# Fitting a helical minibinder to glycine cleavage system H protein

An exposed β-sheet poses an awkward chemical problem, because greasy and charged side chains lie side by side. A binder has to cover the first kind without stranding the second away from water. The site considered here, on the glycine cleavage system H protein from Mycoplasmatota, is such a surface, and its partner is a 65-residue minibinder.

Target sequence: MKKIDNFLIIEKNGDIYTIYPSAELQDDIGTTGFLQYQKDKKHLKKGDLVLTIEASKAVLYVRTPISGTIIEINENAIKKPDLINSHLDNENWIVKLKDVNFEEFDILEDY

Starting binder sequence: LTEEEKALLATLNDDEKAMFGLIRSAYEGGDKARMRTLIGIARKDGFSMALQQYMEESLAEVEAQ

Here is the predicted structure of the unmutated complex.
């Protein structure tokens, strides 16, 4: 089940929620050169900053549309930031969450 | 962090704090091209003059090395 909010795609698979950039977001920022994940928060509230993307013409501040607990960040993309520009879901993903507030997810626009 | 840096951070919003982190990362790597790009973005986005001045001074330090 996929939702969209503010150019982010949120996919629910069982109890795991994954956030992806939309194609529109990828086109808008240009080539990704550096990623800065927020290091000091494991438990996110809706609207919290997750990731800052430094791209060729812009800096993008990625905020979570849903509350949840971080279980994984994309370590490969930290090493190779242009993975954020990939069209492959297993390359461009931003964060995986558990213990998500389902009501916050459910009200999001269908993708 | 120096006392001056702590005082600067206390004046910044979340986006400006994220930019501060980016300029520090570029500074630690000595990456002048990244620093120039980040400064241009901060100017274009209208970030505080205190942050912009800090970024310019940081670039000047790397350029002097």
């Amino acid at each position: 089940m996929k939702k969209i909010d503010n150019f982010l795609i949120i996919e629910k698979n069982g109890d795991i929620y994954t956030i992806y950039p939309s194609a529109e977001l990828q086109d808008d920022i240009g080539t990704t050169g550096f990623l800065q994940y927020q290091k000091d928060k494991k438990h996110l509230k809706k609207g919290d900053l997750v990731l800052t993307i430094e791209a060729s013409k812009a800096v993008l501040y990625v905020r979570t549309p849903i509350s949840g607990t971080i279980i994984e960040i994309n370590e490969n993309a930290i090493k190779k930031p242009d993975l954020i520009n990939s069209h492959l879901d297993n390359e461009n993903w931003i964060v995986k969450l558990k213990d998500v507030n389902f009501e916050e997810f459910d009200i999001l626009e269908d993708y | 962090l120096t006392e001056e840096e702590k005082a600067l951070l206390a004046t910044l919003n979340d986006d400006e704090k994220a930019m501060f982190g980016l300029i520090r990362s570029a500074y630690e790597g000595g990456d002048k091209a990244r620093m120039r790009t980040l400064i241009g973005i901060a100017r274009k986005d209208g970030f505080s003059m205190a942050l912009q001045q800090y970024m310019e001074e940081s670039l000047a330090e790397v350029e002097a090395q």

The target's strands present Phe34, Ala55, Ala58, Val59 and Tyr61 among polar Gln36 and Thr52 and charged Glu54 and Arg63, while its loops add Leu49, Ser56 and Lys57. The binder faces them with helices 2 and 3. All structures and binding outcomes here are computational predictions, not measurements. Each substitution is made in the working design, the best-ranked sequence so far, and is judged against it.

## Helix 2 and the edges of the site

For S25H, the model predicts greatly improved binding. The binder's Ser25 rests against target Phe34, and histidine keeps that partner, probably offering the aromatic ring a broader, flatter surface. The gain comes despite the loss of a hydrogen bond from binder Lys44 to the backbone of target Lys57. S25H enters the working design.

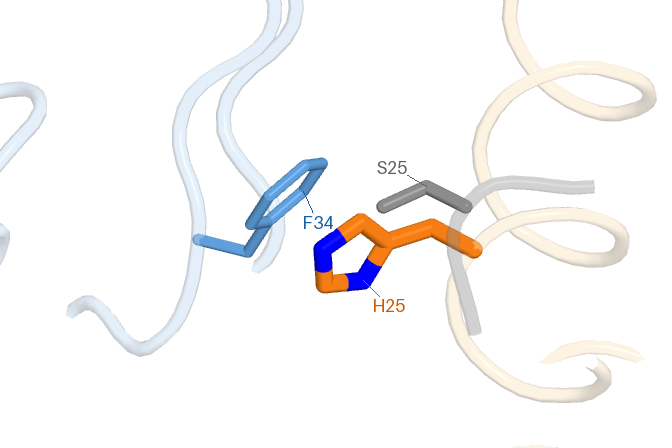
S25H beside target Phe34, with the old side chain in gray, the new one in orange and the target's residues in blue. In every panel, a dashed line is a polar contact in that particular model; some don't hold up in repeat predictions, and the text doesn't count them.

Set against the working design, the D14G variant is expected to bind far more weakly. Binder Asp14, which forms a salt bridge with target Arg63 in the starting complex, by now only grazes that residue and Leu49. With glycine, however, the model cannot place the binder reliably. Such light contacts hardly explain the loss; glycine may loosen helix 2, or the negative charge may matter at a distance. Asp14 stays.

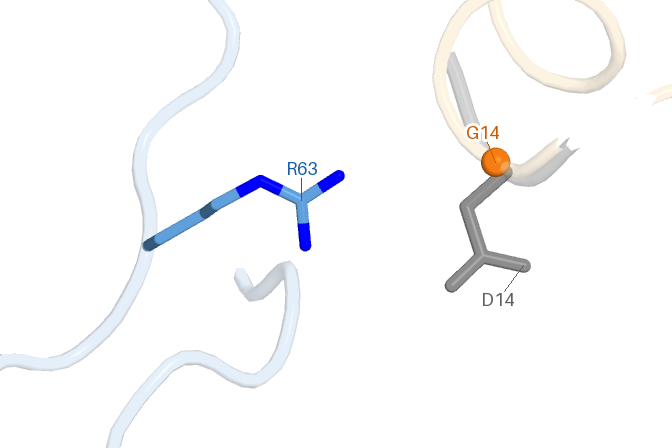
D14G laid onto the earlier design's pose, near target Arg63.

With H25I, the predicted interaction suffers badly. Binder His25 lies against target Phe34, whereas the isoleucine variant has no dependable bound arrangement to inspect. A plausible reading is that a branched aliphatic group cannot reproduce the fit of a flat, partly polar ring. His25 is kept.

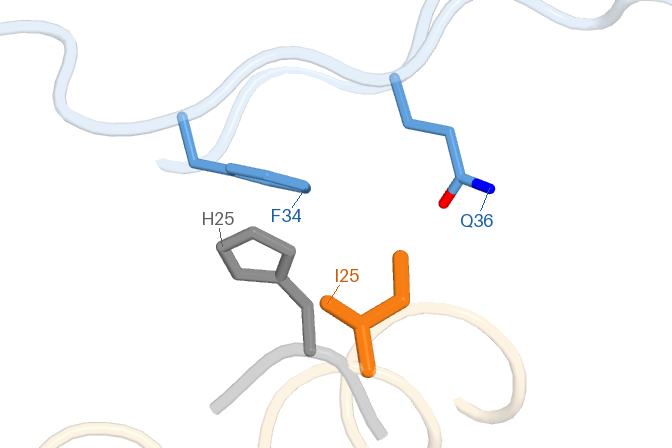
H25I with target Phe34 and Gln36.

## Helix 3 and the target's Ser56 loop

The calculation for T37R gives improved binding. Binder Thr37 has no persistent contact with the target, while the longer arginine just reaches target Ser56. That touch is a thin explanation, and removing a β-branched residue, which helices tend to disfavor, may also help. Arg37 is carried forward.

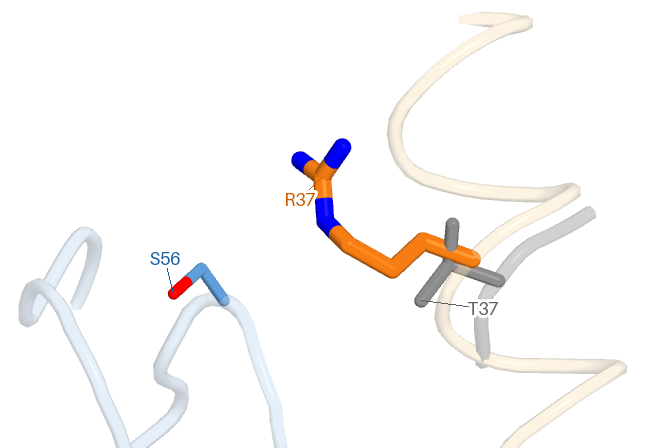
T37R near target Ser56.

## Target Tyr61 and the middle of the sheet

Compared with the working design, F47Y is predicted to bind much less tightly. Phe47, in a binder loop, leans on target Tyr61. Tyrosine preserves this contact and adds a hydrogen bond to it, and binder Asp15 gains a backbone hydrogen bond with the same residue. These contacts do not account for the result, though the longer side chain may be hard to accommodate. The substitution is dropped.

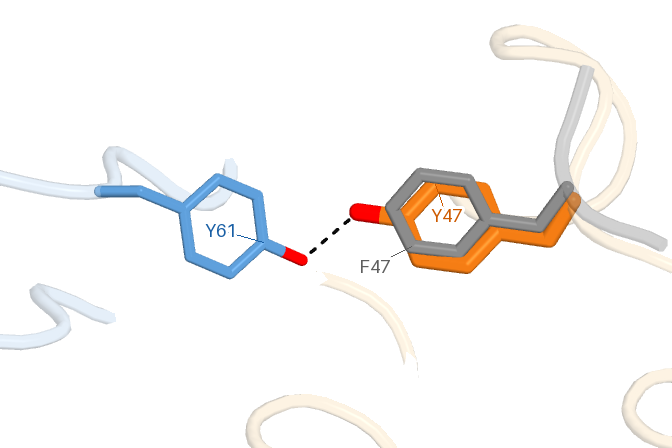
F47Y next to target Tyr61.

The modelled interaction suffers severely in the L22T design. From helix 2, binder Leu22 spans target Phe34, Gln36, Thr52 and Val59, in the middle of the site. With threonine, no trustworthy pose emerges. Shorter, more polar and less suited to a helix, it probably cannot fill the space that leucine covers. Leu22 remains.

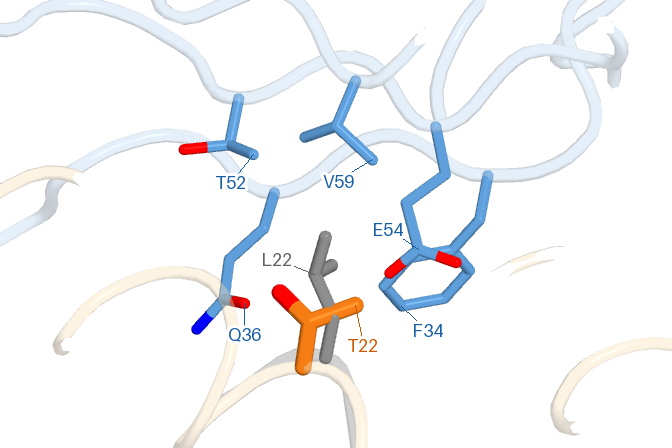
L22T among target Phe34, Gln36, Thr52, Glu54 and Val59.

For F47H, the model reports improved binding. Histidine in the binder loop keeps phenylalanine's contact with target Tyr61 and adds a hydrogen bond to it. Tyrosine does both as well, so merely having the bond cannot be the explanation. More likely, the smaller ring supplies it in a geometry that suits the loop. His47 joins the working design.

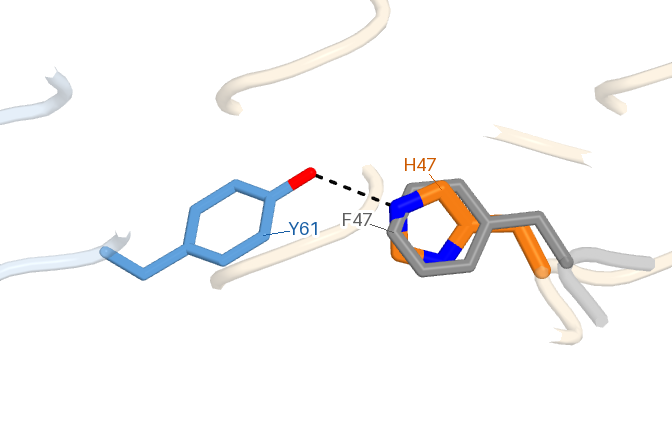
F47H next to target Tyr61.

## Helix 3 around target Glu54

Relative to the working design, the R34H variant has far weaker computed binding. Binder Arg34 lies along target Phe34 and Glu54 and forms a salt bridge with the latter. Histidine still touches Glu54 and hydrogen-bonds to it, but loses both the salt bridge and the Phe34 contact. Being shorter and mostly neutral, it seems unable to do either of arginine's jobs. Arg34 is retained.

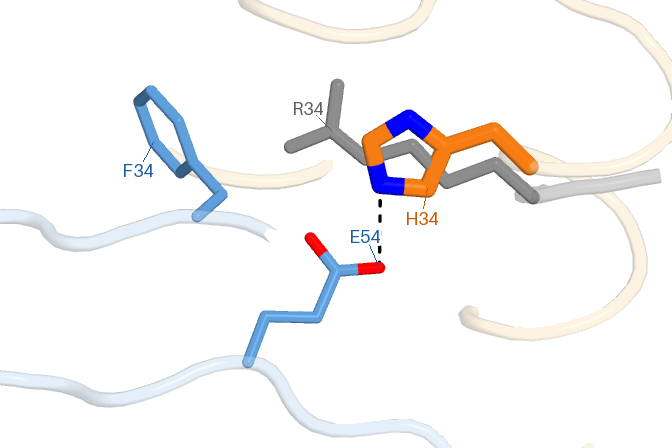
R34H with target Phe34 and Glu54.

The predicted interaction is essentially unaffected by R37N. Binder Arg37 skims target Ser56, and asparagine makes similarly faint contact with Ala55 and Ser56. This suggests that the earlier gain over threonine needs neither a positive charge nor a long side chain. With no clear advantage to switching, the working design keeps Arg37.

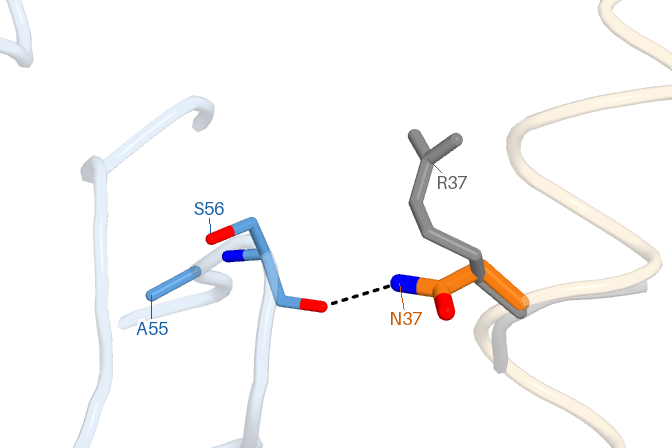
R37N near target Ala55 and Ser56.

Modelling L38V yields greatly impaired binding. Binder Leu38 sits against target Glu54, and so does valine, so the contact partners leave the difference unexplained. Valine is shorter and β-branched, and it may fill the space less well or destabilize helix 3. Leu38 stays.

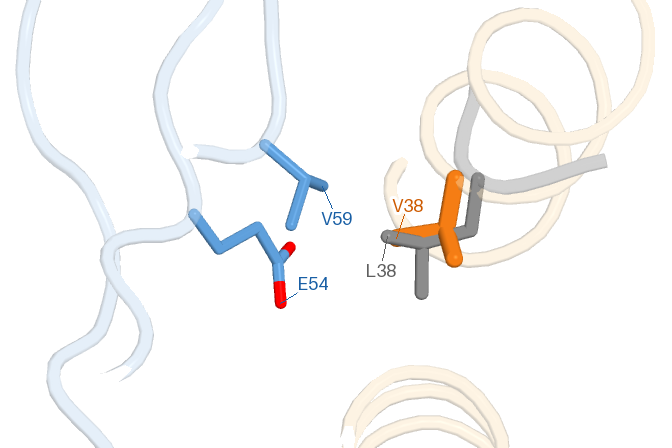
L38V with target Glu54 and Val59.

## The sheet around target Phe34

Next to the working design, L22F is expected to bind far more weakly. Binder Leu22 here touches target Phe34, Gln36, Thr52, Glu54 and Val59, and phenylalanine reaches all of these plus Ile53. Elsewhere, though, binder Ala18 loses its backbone hydrogen bond with target Gln36, and binder His47 no longer nestles against target Tyr61. The larger ring appears to gain local contact by disturbing the wider fit, and it is not adopted.

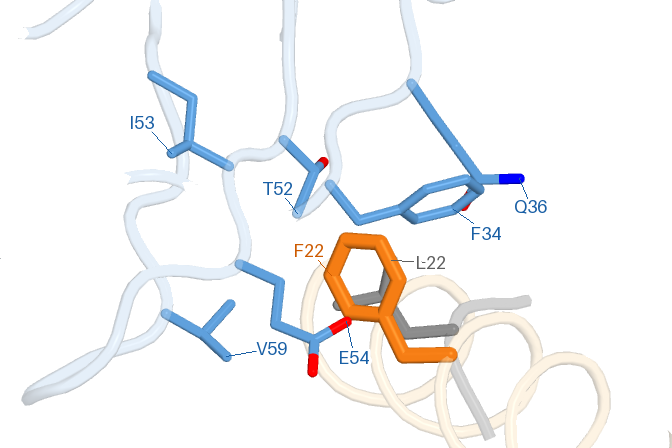
L22F among target Phe34, Gln36, Thr52, Ile53, Glu54 and Val59.

With R34I, the computed interaction suffers heavily. The binder's arginine contacts target Phe34 and pairs with Glu54, but the isoleucine variant cannot be positioned with any certainty. Taken with the histidine result, this suggests that the position needs reach and positive charge, although neither variant separates the two. Arg34 again remains.

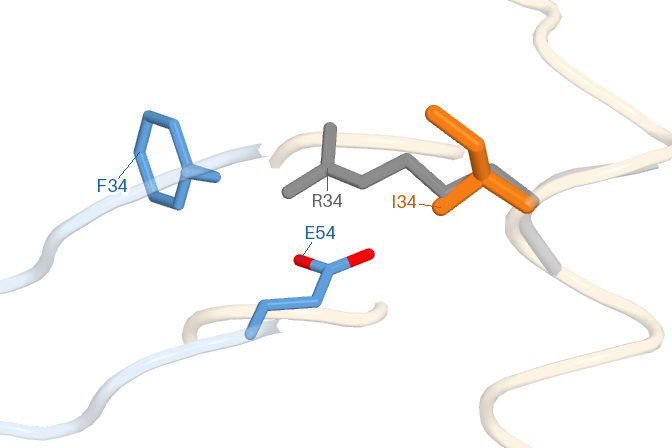
R34I laid onto the earlier design's pose, with target Phe34 and Glu54.

## Along the target from Lys57 to Arg63

The prediction for I41F is improved binding. On helix 3, binder Ile41 covers target Ala58 and Val59, and phenylalanine extends that coverage to Lys57. Binder Leu22 loses its contact with target Thr52, but the broader cover where the loop meets the strand apparently outweighs this. Even a lysine offers nonpolar surface for a ring to rest on. Phe41 is carried forward.

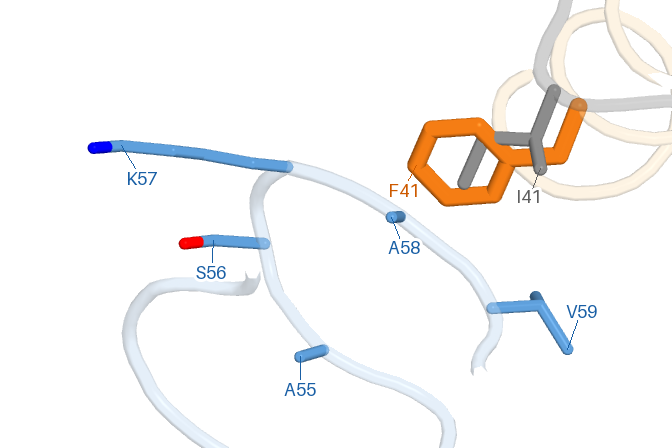
I41F beside target Ala55, Ser56, Lys57, Ala58 and Val59.

The D15L variant and the working design are predicted to bind about equally. On helix 2, binder Asp15 touches target Tyr61 and forms a salt bridge with Arg63. Leucine gives up the bridge, keeps Tyr61 and reaches target Leu49. Meanwhile, binder Asp14 takes over the pairing with Arg63, and binder Leu22 regains target Thr52. These exchanges plausibly cancel out, and Asp15 is kept.

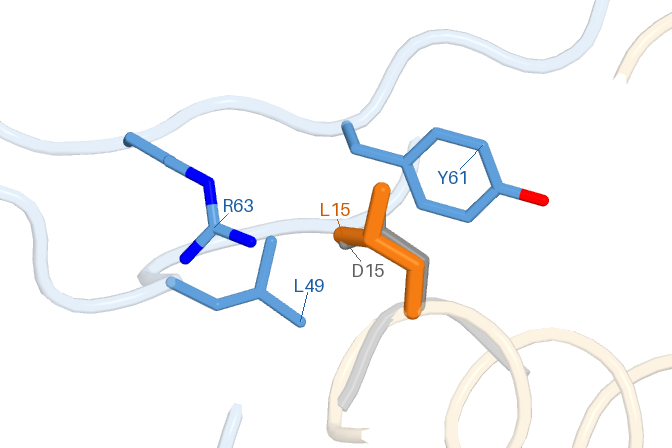
D15L with target Leu49, Tyr61 and Arg63.

## Both helices over the central strands

In the L38F design, the modelled interaction suffers greatly. Phenylalanine keeps leucine's contact with target Glu54 and adds Val59, and binder Arg37 gains a salt bridge to Glu54. However, binder Arg34 no longer lies snugly along target Phe34 and Glu54, which suggests that the ring crowds its neighbor. Since valine also fares poorly, the position seems to need leucine's particular size and shape. Leu38 is retained.

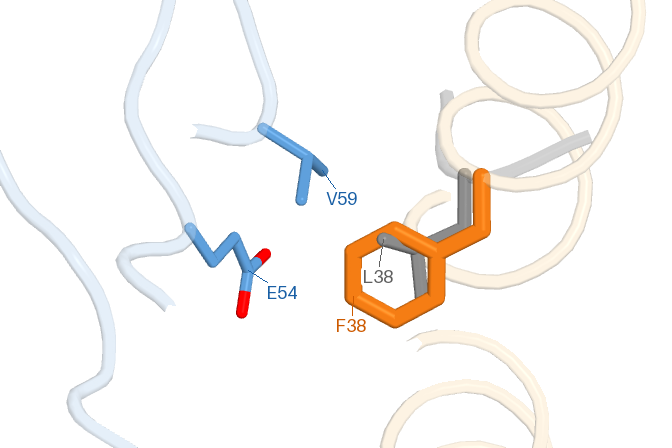
L38F with target Glu54 and Val59.

For L22N, the model returns sharply impaired binding. Leucine's contacts with target Phe34, Gln36 and Val59 give way to contact and a hydrogen bond with Thr52. Binder His25 now touches target Gln36 and binder Arg34 hydrogen-bonds to it, while binder Ala18 loses its backbone hydrogen bond with Gln36 and its contact with Thr52. The new polar interactions probably cannot repay the loss of central nonpolar cover. Leu22 stays.

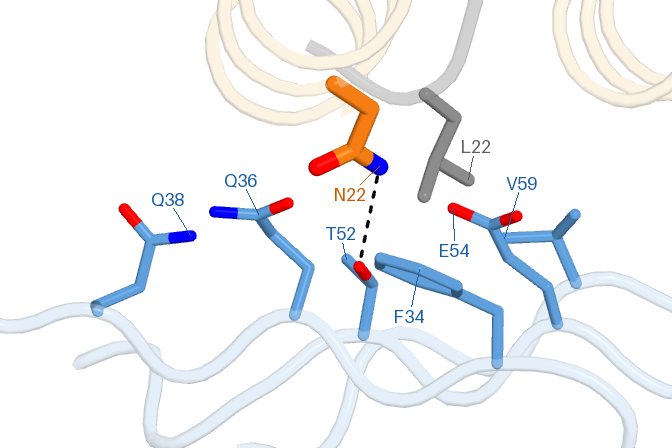
L22N among target Phe34, Gln36, Gln38, Thr52, Glu54 and Val59.

## The flanks at target Arg63 and Lys57

Compared with the working design, D15E has about the same predicted affinity. Like aspartate, the binder's glutamate touches target Tyr61 and pairs with Arg63. It also lies against that arginine, which gains a salt bridge from binder Asp14. With aspartate, leucine and glutamate all ranking alike, this edge position looks tolerant. The working design is unchanged.

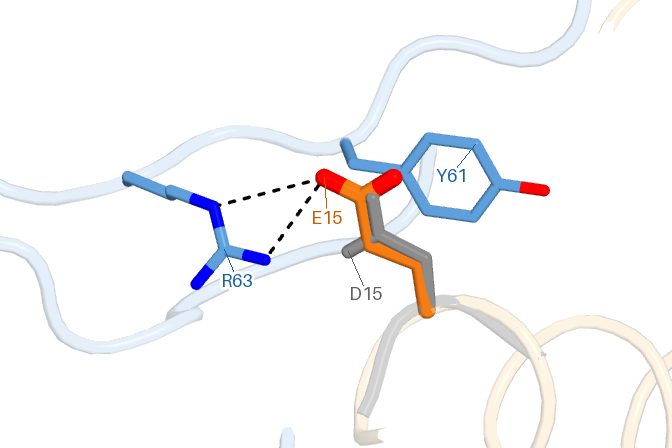
D15E with target Tyr61 and Arg63.

The computed interaction suffers with F41L. Leucine maintains the binder's contacts with target Ala58 and Val59 but gives up Lys57, returning to the footprint of the original isoleucine. Both aliphatic residues rank below phenylalanine, which supports the idea that the ring's reach matters here. Phe41 is kept.

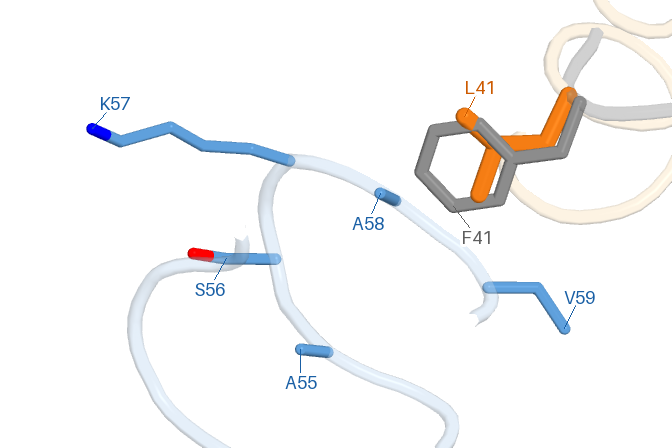
F41L beside target Ala55, Ser56, Lys57, Ala58 and Val59.

## The interface as a whole

The best design of the series is S25H/T37R/I41F/F47H. It ranks far above the start in predicted binding, and its interface is modelled with confidence.

Final binder sequence: LTEEEKALLATLNDDEKAMFGLIRHAYEGGDKARMRRLIGFARKDGHSMALQQYMEESLAEVEAQ

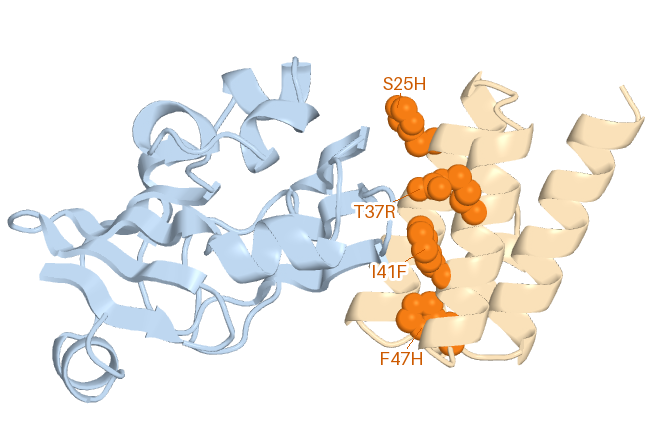
The whole final complex, with the target in pale blue, the binder in pale orange and the side chains of S25H/T37R/I41F/F47H as orange spheres.

The predictions favor a binder with a closely fitted nonpolar center. Binder Leu22 covers target Phe34, Gln36 and Val59, and binder Leu38 lies against target Glu54; at both positions, leucine outranks the smaller and larger replacements tried. Binder Ala18 and Met19 complete this surface, though neither is varied. Alongside it, binder position 34 calls for a long, positive side chain, with arginine both covering target Phe34 and pairing with Glu54.

Around that center, the predictions favor rings on the binder: histidine at 25 against target Phe34, phenylalanine at 41 over target Lys57 to Val59, and a compact, hydrogen-bonding histidine at 47 beside target Tyr61. There is more freedom at binder position 15, and at 37, where arginine and asparagine serve about equally.

The substitutions to avoid in the binder are glycine at 14, isoleucine at 25, tyrosine at 47, shorter neutral residues at 34, small polar residues at 22, valine at 38 and phenylalanine at either 22 or 38. On this target, an added contact or hydrogen bond seems to help predicted binding only when the side chain that makes it also suits the surrounding fit.